Interviewer: The target is peptide-methionine (R)-S-oxide reductase: MNTKKLTPEQHHILEEKGTEPPFSGTLLHNTKKGTYRCAACGNEIFSSDTKFDSDCGWPSFSDAKKGSIKLSEDNSLGIKRIEVTCTHCGGHLGHLFDDGPKPTGKRYCINSLAMEFKEKK

The starting binder is an antibody Fv: VH: EVQLVQSGAEVKKPGASVKVSCKASGYTFTDYVIHWVRQAPGQGLEWIGGINPHDGATIYRRKFQGRVTMTADTSTSTVYMELSSLRSEDTAVYYCARLSVAGMDYWGQGTLVTVSS VL: DVQVTQSPSSLSASVGDRVTITCRSSQSFIKSFAPNLLSWYLHKPGKAPQLLIYEISRRLSGVPDRFSGSGSGTDFTLTISSLQPEDFATYYCMQISQVPYTFGQGTKVEIK

The predicted pose of the binder on its target:
């Protein structure tokens, strides 16, 4: 059994670089303590400690675990954005913006479908 | 097979309320948001709002805020839209639709609501 | 709120014609996390709307190759390369890049 038991929608996000509609994600309003992992490979990417409510309609994080993500320029829609991908599998997670809270100033805007949550017990 | 089956046509007087049901089958109910869209006679499609059955969160178009309530019953895989203080301009066919990454990919058959004195 | 406006409101065409419908948004979605969530629907009387194109240009599985979508910024286009008898319908663009979600007013494609 590999982590590629992805739903067609998870595959659309992680493999095809799609974006879920705003306010559609099951993790959007999750307030439980724990870790957010890449849905494709299980790599730990975000802590619940860094999750914040941005009102943008997608899960938002102020920071990622060191070495868990790769950032790259994304010009695919005729606009410049910074893509966030998983370092282990290369799966598309979302985009990075510079309008986040202090001290990082970063907002990682991430598809709920790209993540699985593991609650801390 | 994904299906959304809506309750039957309703005739209401101005000032009343209507509650339309939308029963989902063929997929995991709590994995997808359900939205409501209406079409008044001779008009285009108008988005009303949506509900996430996973946590019950709702979003409503501002013009319906205060008159619309959406609920979900996970035990029956059914969403409901209640519209209150009905006016003649609320006469329309009301659709529920499932929202996926591909957009509104499955729709109910529609429910005609007629508001007349 | 973002309005989307279709052009034309209606058109007459013959089987085999190339048909182009445009959708223009009142604002760019450039600052949205999801600036590409523009879709096209087909709607026939007495039936529910039917999704054709999503994410500007992606064809839903089962939709014939004659349907294509394109565009960026504020301008989007649905093209039917060779109109078929079953394509006479009203077409709607819809944006879900930001709330409130909005439809265009519709374009009725009629037989000439």
């Amino acid at each position: 059994m590999n982590t590629k038991k992805l739903t067609p929608e998870q595959h659309h996000i992680l493999e095809e670089k799609g974006t879920e509609p705003p306010f559609s994600g099951t993790l959007l309003h999750n307030t439980k303590k724990g870790t957010y992992r890449c849905a494709a490979c299980g790599n730990e990417i975000f802590s619940s400690d860094t999750k914040f409510d941005s009102d943008c309609g997608w899960p938002s994080f102020s920071d990622a675990k060191k070495g868990s993500i790769k950032l790259s320029e994304d010009n695919s829609l005729g606009i410049k954005r910074i893509e966030v991908t998983c370092t282990h599998c290369g799966g598309h997670l979302g985009h990075l913006f510079d309008d986040g809270p202090k001290p990082t100033g970063k907002r990682y805007c991430i598809n709920s479908l790209a993540m699985e949550f593991k609650e801390k017990k | 097979e994904v299906q959304l089956v809506q309750s039957g046509a309703e005739v209401k007087k101005p000032g009343a309320s209507v509650k339309v049901s939308c029963k989902a089958s063929g997929y995991t109910f709590t994995d997808y948001v359900i939205h409501w869209v209406r079409q008044a006679p001779g008009q285009g499609l108008e988005w009303i709002g949506g509900i996430n059955p996973h946590d019950g969160a709702t979003i409503y178009r501002r013009k319906f805020q205060g008159r619309v309530t959406m609920t979900a019953d996970t035990s029956t895989s059914t969403v409901y839209m209640e519209l209150s203080s009905l006016r003649s301009e609320d006469t329309a066919v009301y659709y529920c639709a499932r929202l996926s990454v591909a957009g509104m990919d499955y729709w109910g058959q529609g429910t005609l609501v007629t508001v007349s004195s | 709120d973002v309005q989307v406006t279709q052009s034309p409101s209606s058109l007459s065409a013959s089987v085999g014609d190339r048909v182009t419908i445009t959708c223009r948004s009142s604002q760019s979605f450039i600052k949205s996390f999801a600036p590409n969530l523009l879709s096209w629907y087909l709607h026939k009387p007495g039936k529910a709307p039917q999704l054709l194109i999503y994410e500007i240009s992606r064809r839903l599985s089962g939709v014939p190759d004659r349907f294509s979508g394109s565009g960026s910024g504020t301008d989007f286009t649905l093209t039917i390369s060779s109109l078929q008898p079953e394509d006479f319908a009203t077409y709607y663009c819809m944006q879900i890049s930001q709330v409130p979600y909005t439809f265009g007013q519709g374009t009725k494609v009629e037989i000439k």

Where do they meet?

Designer: All structures and binding effects here are computed predictions, not experimental findings. Numbering is sequential along each chain, and antibody residues are marked heavy or light.

Heavy CDR3 meets a target helix carrying E9 and H12, while light CDR2 reaches H12 and E16. Both chains gather around the target loop from T19 to T26. Light CDR1 covers a largely hydrophobic patch that includes target W58, L77, I79 and F97.

Interviewer: What comes of H to N at heavy position 54, F to V at light position 33 and E to Y at light position 55, together?

Designer: This variant underperforms the start in silico, so the start remains the incumbent, the best design so far. Heavy N54 only grazes target T26, where histidine rested. Light V33 keeps target W58, F97 and C109 but loses neighbours such as T19 and H95. Light Y55 adds a hydrogen bond to the target T19 backbone. The losses may outweigh that gain, though no change can be singled out.

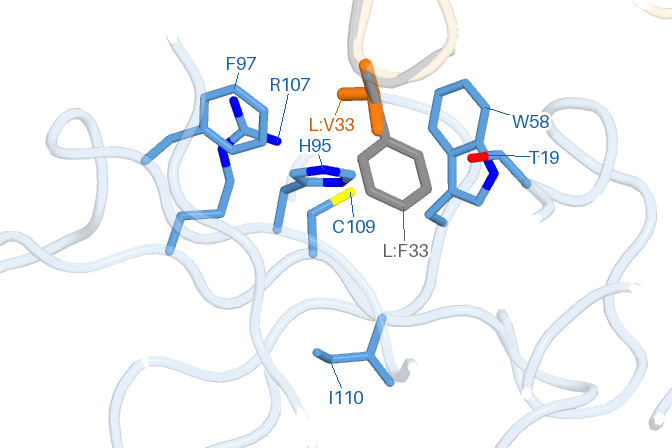
F to V at light position 33 near target W58, H95 and F97, with the old side chain gray, the new one orange and target residues blue. Each close-up shows one of several predicted models, with close polar atoms joined by dashes; the discussion ignores those that don't recur across predictions.

Interviewer: And V to I at heavy position 101, in CDR3?

Designer: It is predicted to be tolerated, without benefit, so valine stays. Isoleucine preserves the backbone hydrogen bond to target E9 and the packing against E9, H12 and E20, but loses I13. The extra carbon appears to add nothing useful.

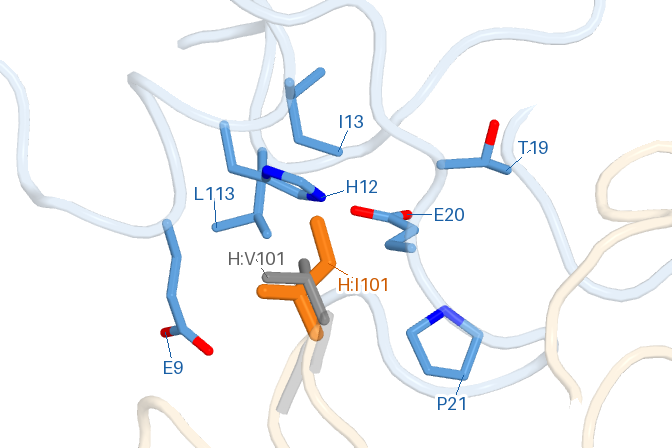
V to I at heavy position 101, with target E9, H12, I13 and E20.

Interviewer: What about Y to W at light position 101, in CDR3?

Designer: Predicted affinity is about the same, and the incumbent stands. Tyrosine's hydrogen bond to the target P22 backbone gives way to tryptophan packing against that proline, while light L37 loses target P21. The broader ring may offset those losses.

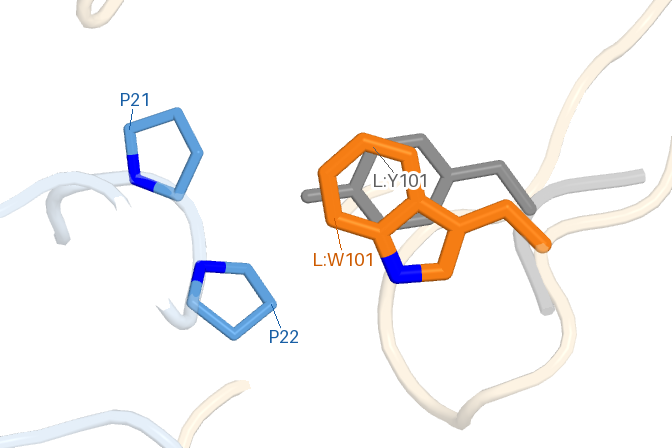
Y to W at light position 101, beside target P21 and P22.

Interviewer: How does A to Y at heavy position 102, in CDR3, fare?

Designer: That change is expected to enhance affinity and is carried forward. Alanine has no lasting contact with the target, whereas tyrosine lies against target E9. The larger side chain probably helps by covering more of a glutamate already held by heavy Y32 and V101.

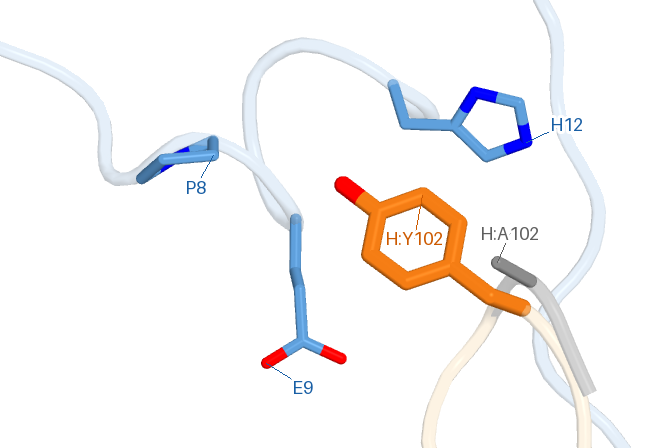
A to Y at heavy position 102, near target P8, E9 and H12.

Interviewer: Suppose the heavy chain takes T to G at position 30, D to I at position 55 and Y to H at position 102.

Designer: The combination is predicted to be severely damaging and is dropped. Heavy G30, like the threonine, only brushes target T26. Heavy I55 gains packing against target H29, but heavy H102 lets go of target E9, and heavy H54 loses target T26. Giving up the tyrosine plausibly contributes, although its share is not isolated.

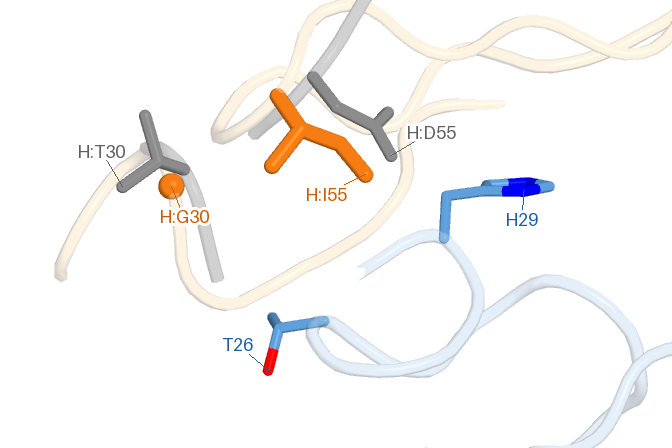
D to I at heavy position 55 and T to G at heavy position 30, with target T26 and H29.

Interviewer: What does P to Y at light position 35 do in CDR1?

Designer: It comes out level in silico, so proline stays. Tyrosine retains the contact with target L77 and adds R81, but light A34 loses target T19. That looks like an even trade.

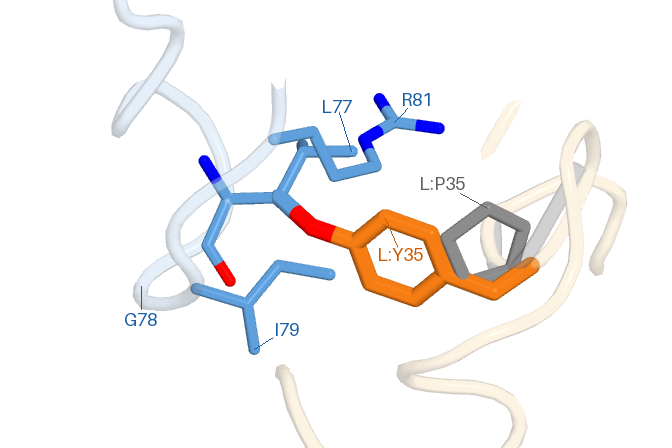
P to Y at light position 35, near target L77, I79 and R81.

Interviewer: And in the light chain, I to L at position 30, K to Y at position 31 and Q to R at position 98?

Designer: These are predicted to be tolerated together, but none is adopted. Light L30 adds target L77 to its I79 contact, and light Y31 newly reaches target I79, while light N36 loses target L77. Neither residue at light position 98 engages the target steadily. New hydrophobic contacts need not improve a design.

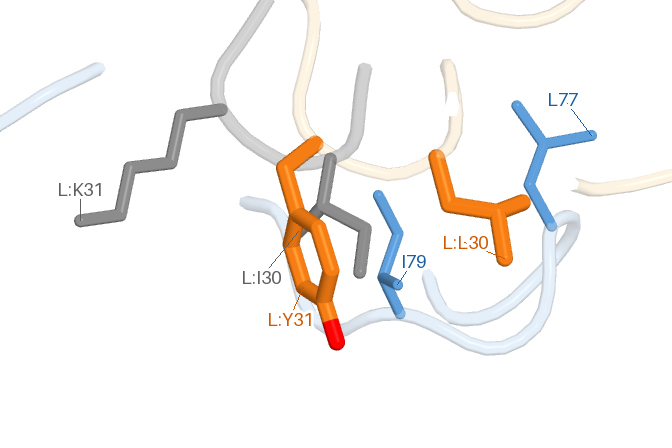
I to L at light position 30 and K to Y at light position 31, with target L77 and I79.

Interviewer: What about I to V at light position 96, in CDR3?

Designer: Affinity is expected to hold steady, and isoleucine is retained. It sits against target P21, whereas the shorter valine only skims P21 and P22. That particular contact seems to contribute little.

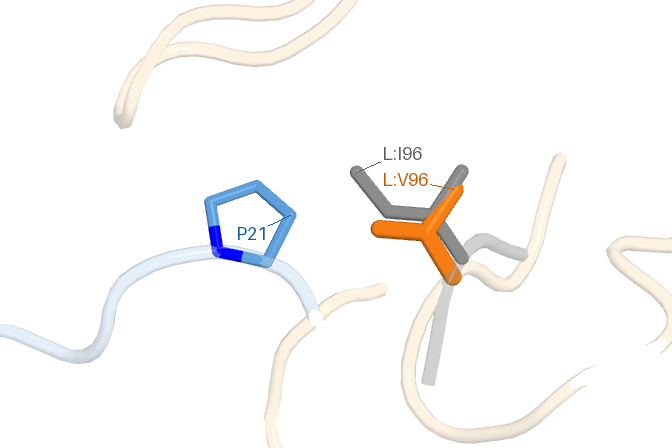
I to V at light position 96, beside target P21.

Interviewer: How about N to W at light position 36, in CDR1?

Designer: This is expected to reduce affinity, so asparagine stays. It rests against target L77, while tryptophan finds no stable contact. The bulky ring may not fit there, however suitable it sounds as a partner for leucine.

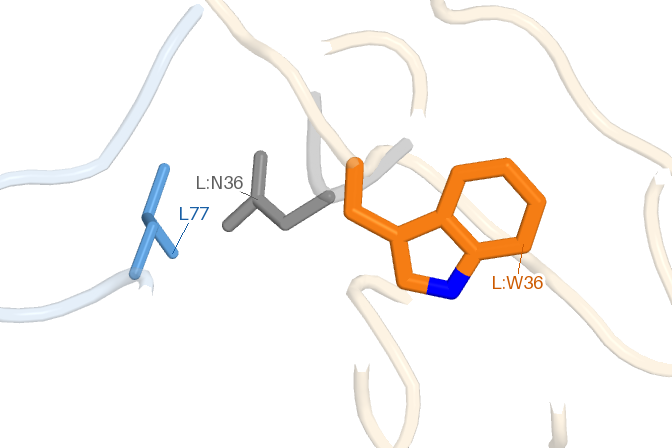
N to W at light position 36, with target L77.

Interviewer: And I to L at heavy position 59, in CDR2?

Designer: The variant matches the incumbent in silico and does not replace it. Both isomers lie against target F23, suggesting that this ring accepts either aliphatic shape.

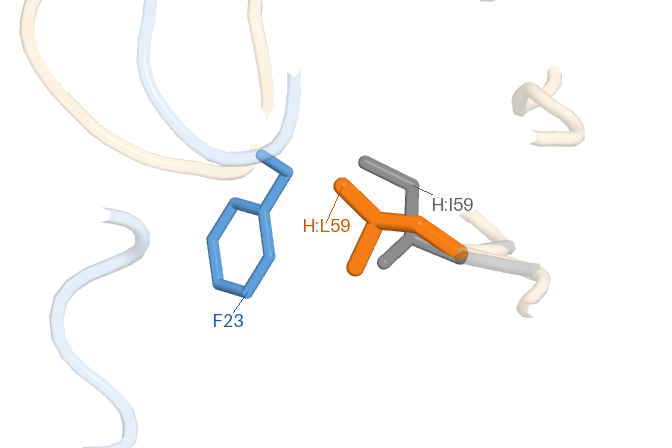
I to L at heavy position 59, beside target F23.

Interviewer: What happens with V to I at heavy position 33, in CDR1?

Designer: It is predicted to be damaging and is set aside. Both side chains contact target S24, so the contacts do not explain the result. Limited room for an extra carbon is one possibility.

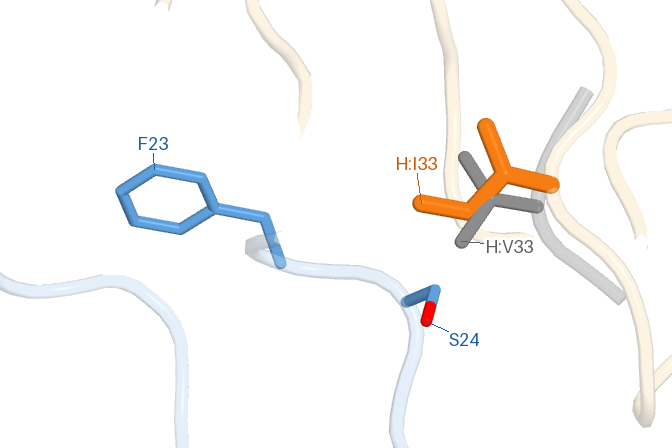
V to I at heavy position 33, near target F23 and S24.

Interviewer: What about combining H to Q at heavy position 54, L to Y at light position 37 and Y to R at light framework position 54?

Designer: That variant underperforms by a wide margin in silico and is discarded. Heavy Q54 loosens the contact with target T26, and light position 54 stays marginal to target H12. Light Y37 keeps target P21 and hydrogen bonds to the T19 backbone, while heavy N52 gains a bond to the target T26 backbone. However, the backbone hydrogen bonds from heavy V101 to target E9 and from light F33 to target R81 disappear. The changes may jointly shift the antibody off these anchors.

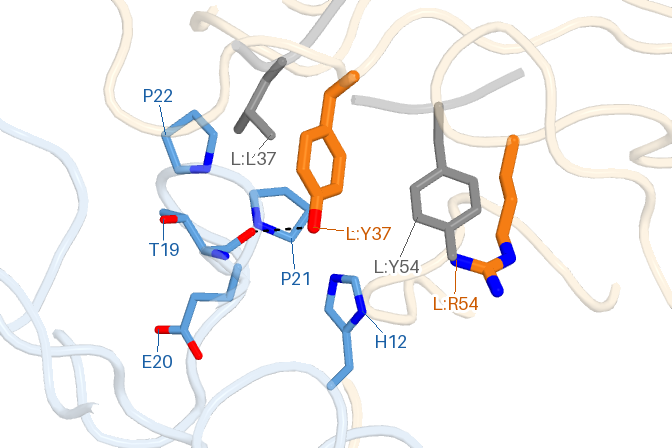
L to Y at light position 37 and Y to R at light position 54, with target H12, T19 and P21.

Interviewer: And V to M at heavy position 101?

Designer: Methionine is expected to reduce affinity, so valine remains. It still touches target E9 and H12 but loses E20 and the backbone hydrogen bond to E9, and heavy Y102 also parts from that glutamate. Since isoleucine is tolerated, this spot seems to prefer a side chain branched near the backbone to a long, flexible one.

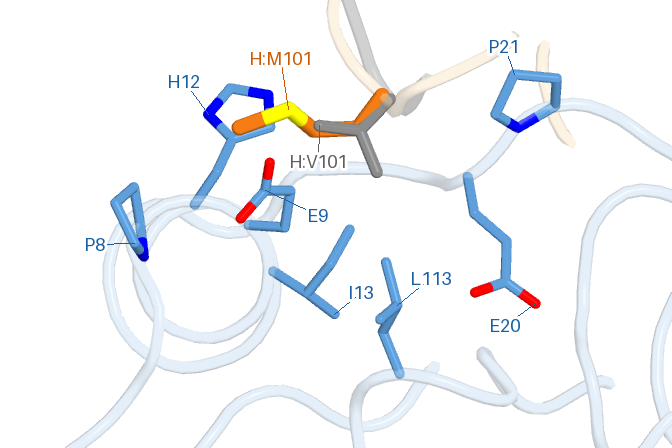
V to M at heavy position 101, with target E9, H12 and E20.

Interviewer: How does E to D at light position 55, in CDR2, compare?

Designer: It is predicted to be neutral, and glutamate is kept. The shorter acid still hydrogen bonds to target H12, which may be what matters, although light R58 loses its packing against that histidine and light N36 loses target L77.

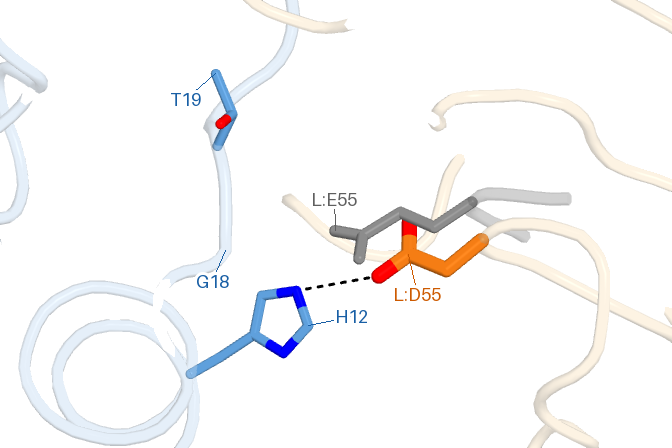
E to D at light position 55, near target H12, G18 and T19.

Interviewer: What about N to L at heavy position 52, in CDR2?

Designer: This change is predicted to be advantageous and joins the incumbent. Asparagine lightly brushes target F23, S24 and G25, and leucine does likewise with S24, G25 and T26. The contacts offer no clear explanation, though a nonpolar side chain may cost less to shield from water.

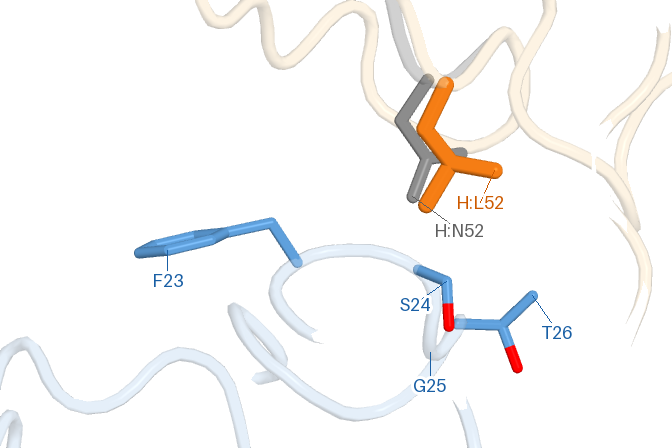
N to L at heavy position 52, with target F23, S24, G25 and T26.

Interviewer: And V to T at heavy position 33, with F to P at light position 33 and Y to F at light position 101?

Designer: The variant outperforms the incumbent in silico, and all three changes are kept. Heavy T33, close to valine in size, stays against target S24. Light P33 retains target W58, F97 and the backbone hydrogen bond to R81, exchanging C56 and R107 for C109. Light F101 still lies against target P22 without tyrosine's hydrogen bond, and light L37 loses target P21. Proline might stiffen its loop favorably, but the credit belongs to the set.

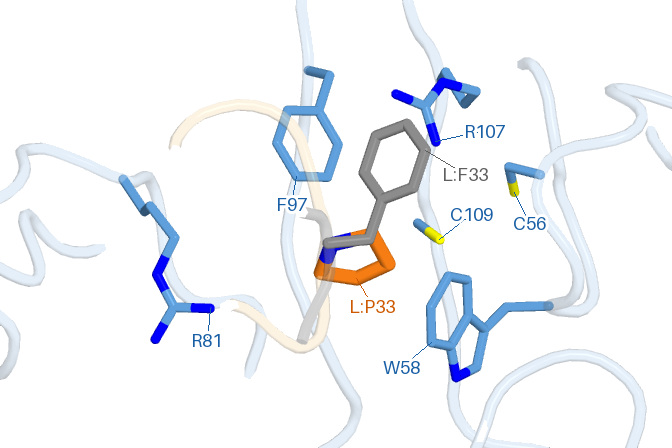
F to P at light position 33, near target W58, R81, F97 and C109.

Interviewer: What does S to T at light position 32 do in CDR1?

Designer: It is predicted to be tolerated, with no gain, so serine stays. Serine only grazes target W58 and R81, and threonine makes no persistent contact, so there seems little to lose.

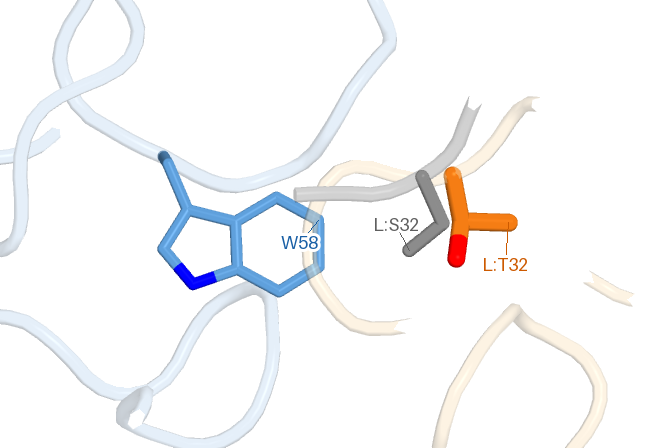
S to T at light position 32, with target W58.

Interviewer: Which design is best overall?

Designer: The one carrying heavy T33, L52 and Y102 with light P33 and F101, which far outperforms the start in silico and has a confidently predicted interface: VH: EVQLVQSGAEVKKPGASVKVSCKASGYTFTDYTIHWVRQAPGQGLEWIGGILPHDGATIYRRKFQGRVTMTADTSTSTVYMELSSLRSEDTAVYYCARLSVYGMDYWGQGTLVTVSS VL: DVQVTQSPSSLSASVGDRVTITCRSSQSFIKSPAPNLLSWYLHKPGKAPQLLIYEISRRLSGVPDRFSGSGSGTDFTLTISSLQPEDFATYYCMQISQVPFTFGQGTKVEIK

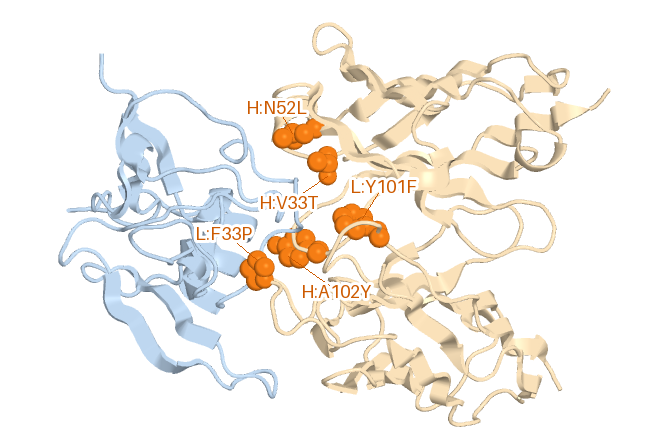
The final complex, with the target pale blue, the binder pale orange and side chains that differ from the start as orange spheres.

Interviewer: So what does this target want from a binder?

Designer: At target E9, the predictions favor a branched valine or isoleucine at heavy position 101, its backbone hydrogen bond intact, supported by heavy Y32 and Y102. Target H12 accepts either acid at light position 55, and target E16 pairs with light R58.

Along target P21 to T26, they favor nonpolar side chains at heavy positions 52, 59 and 99, an aromatic ring at light position 101 and something valine-sized at heavy position 33. At target W58 and F97, they favor a hydrophobic ring at light position 33, proline in the best combination, with its backbone bonded to target R81.

They argue against isoleucine at heavy position 33, methionine at heavy position 101 and tryptophan at light position 36. Replacing heavy H54 or Y102 also looks risky, though that evidence comes from combined changes. New contacts seem a poor exchange when the backbone hydrogen bonds to target E9 and R81 are lost.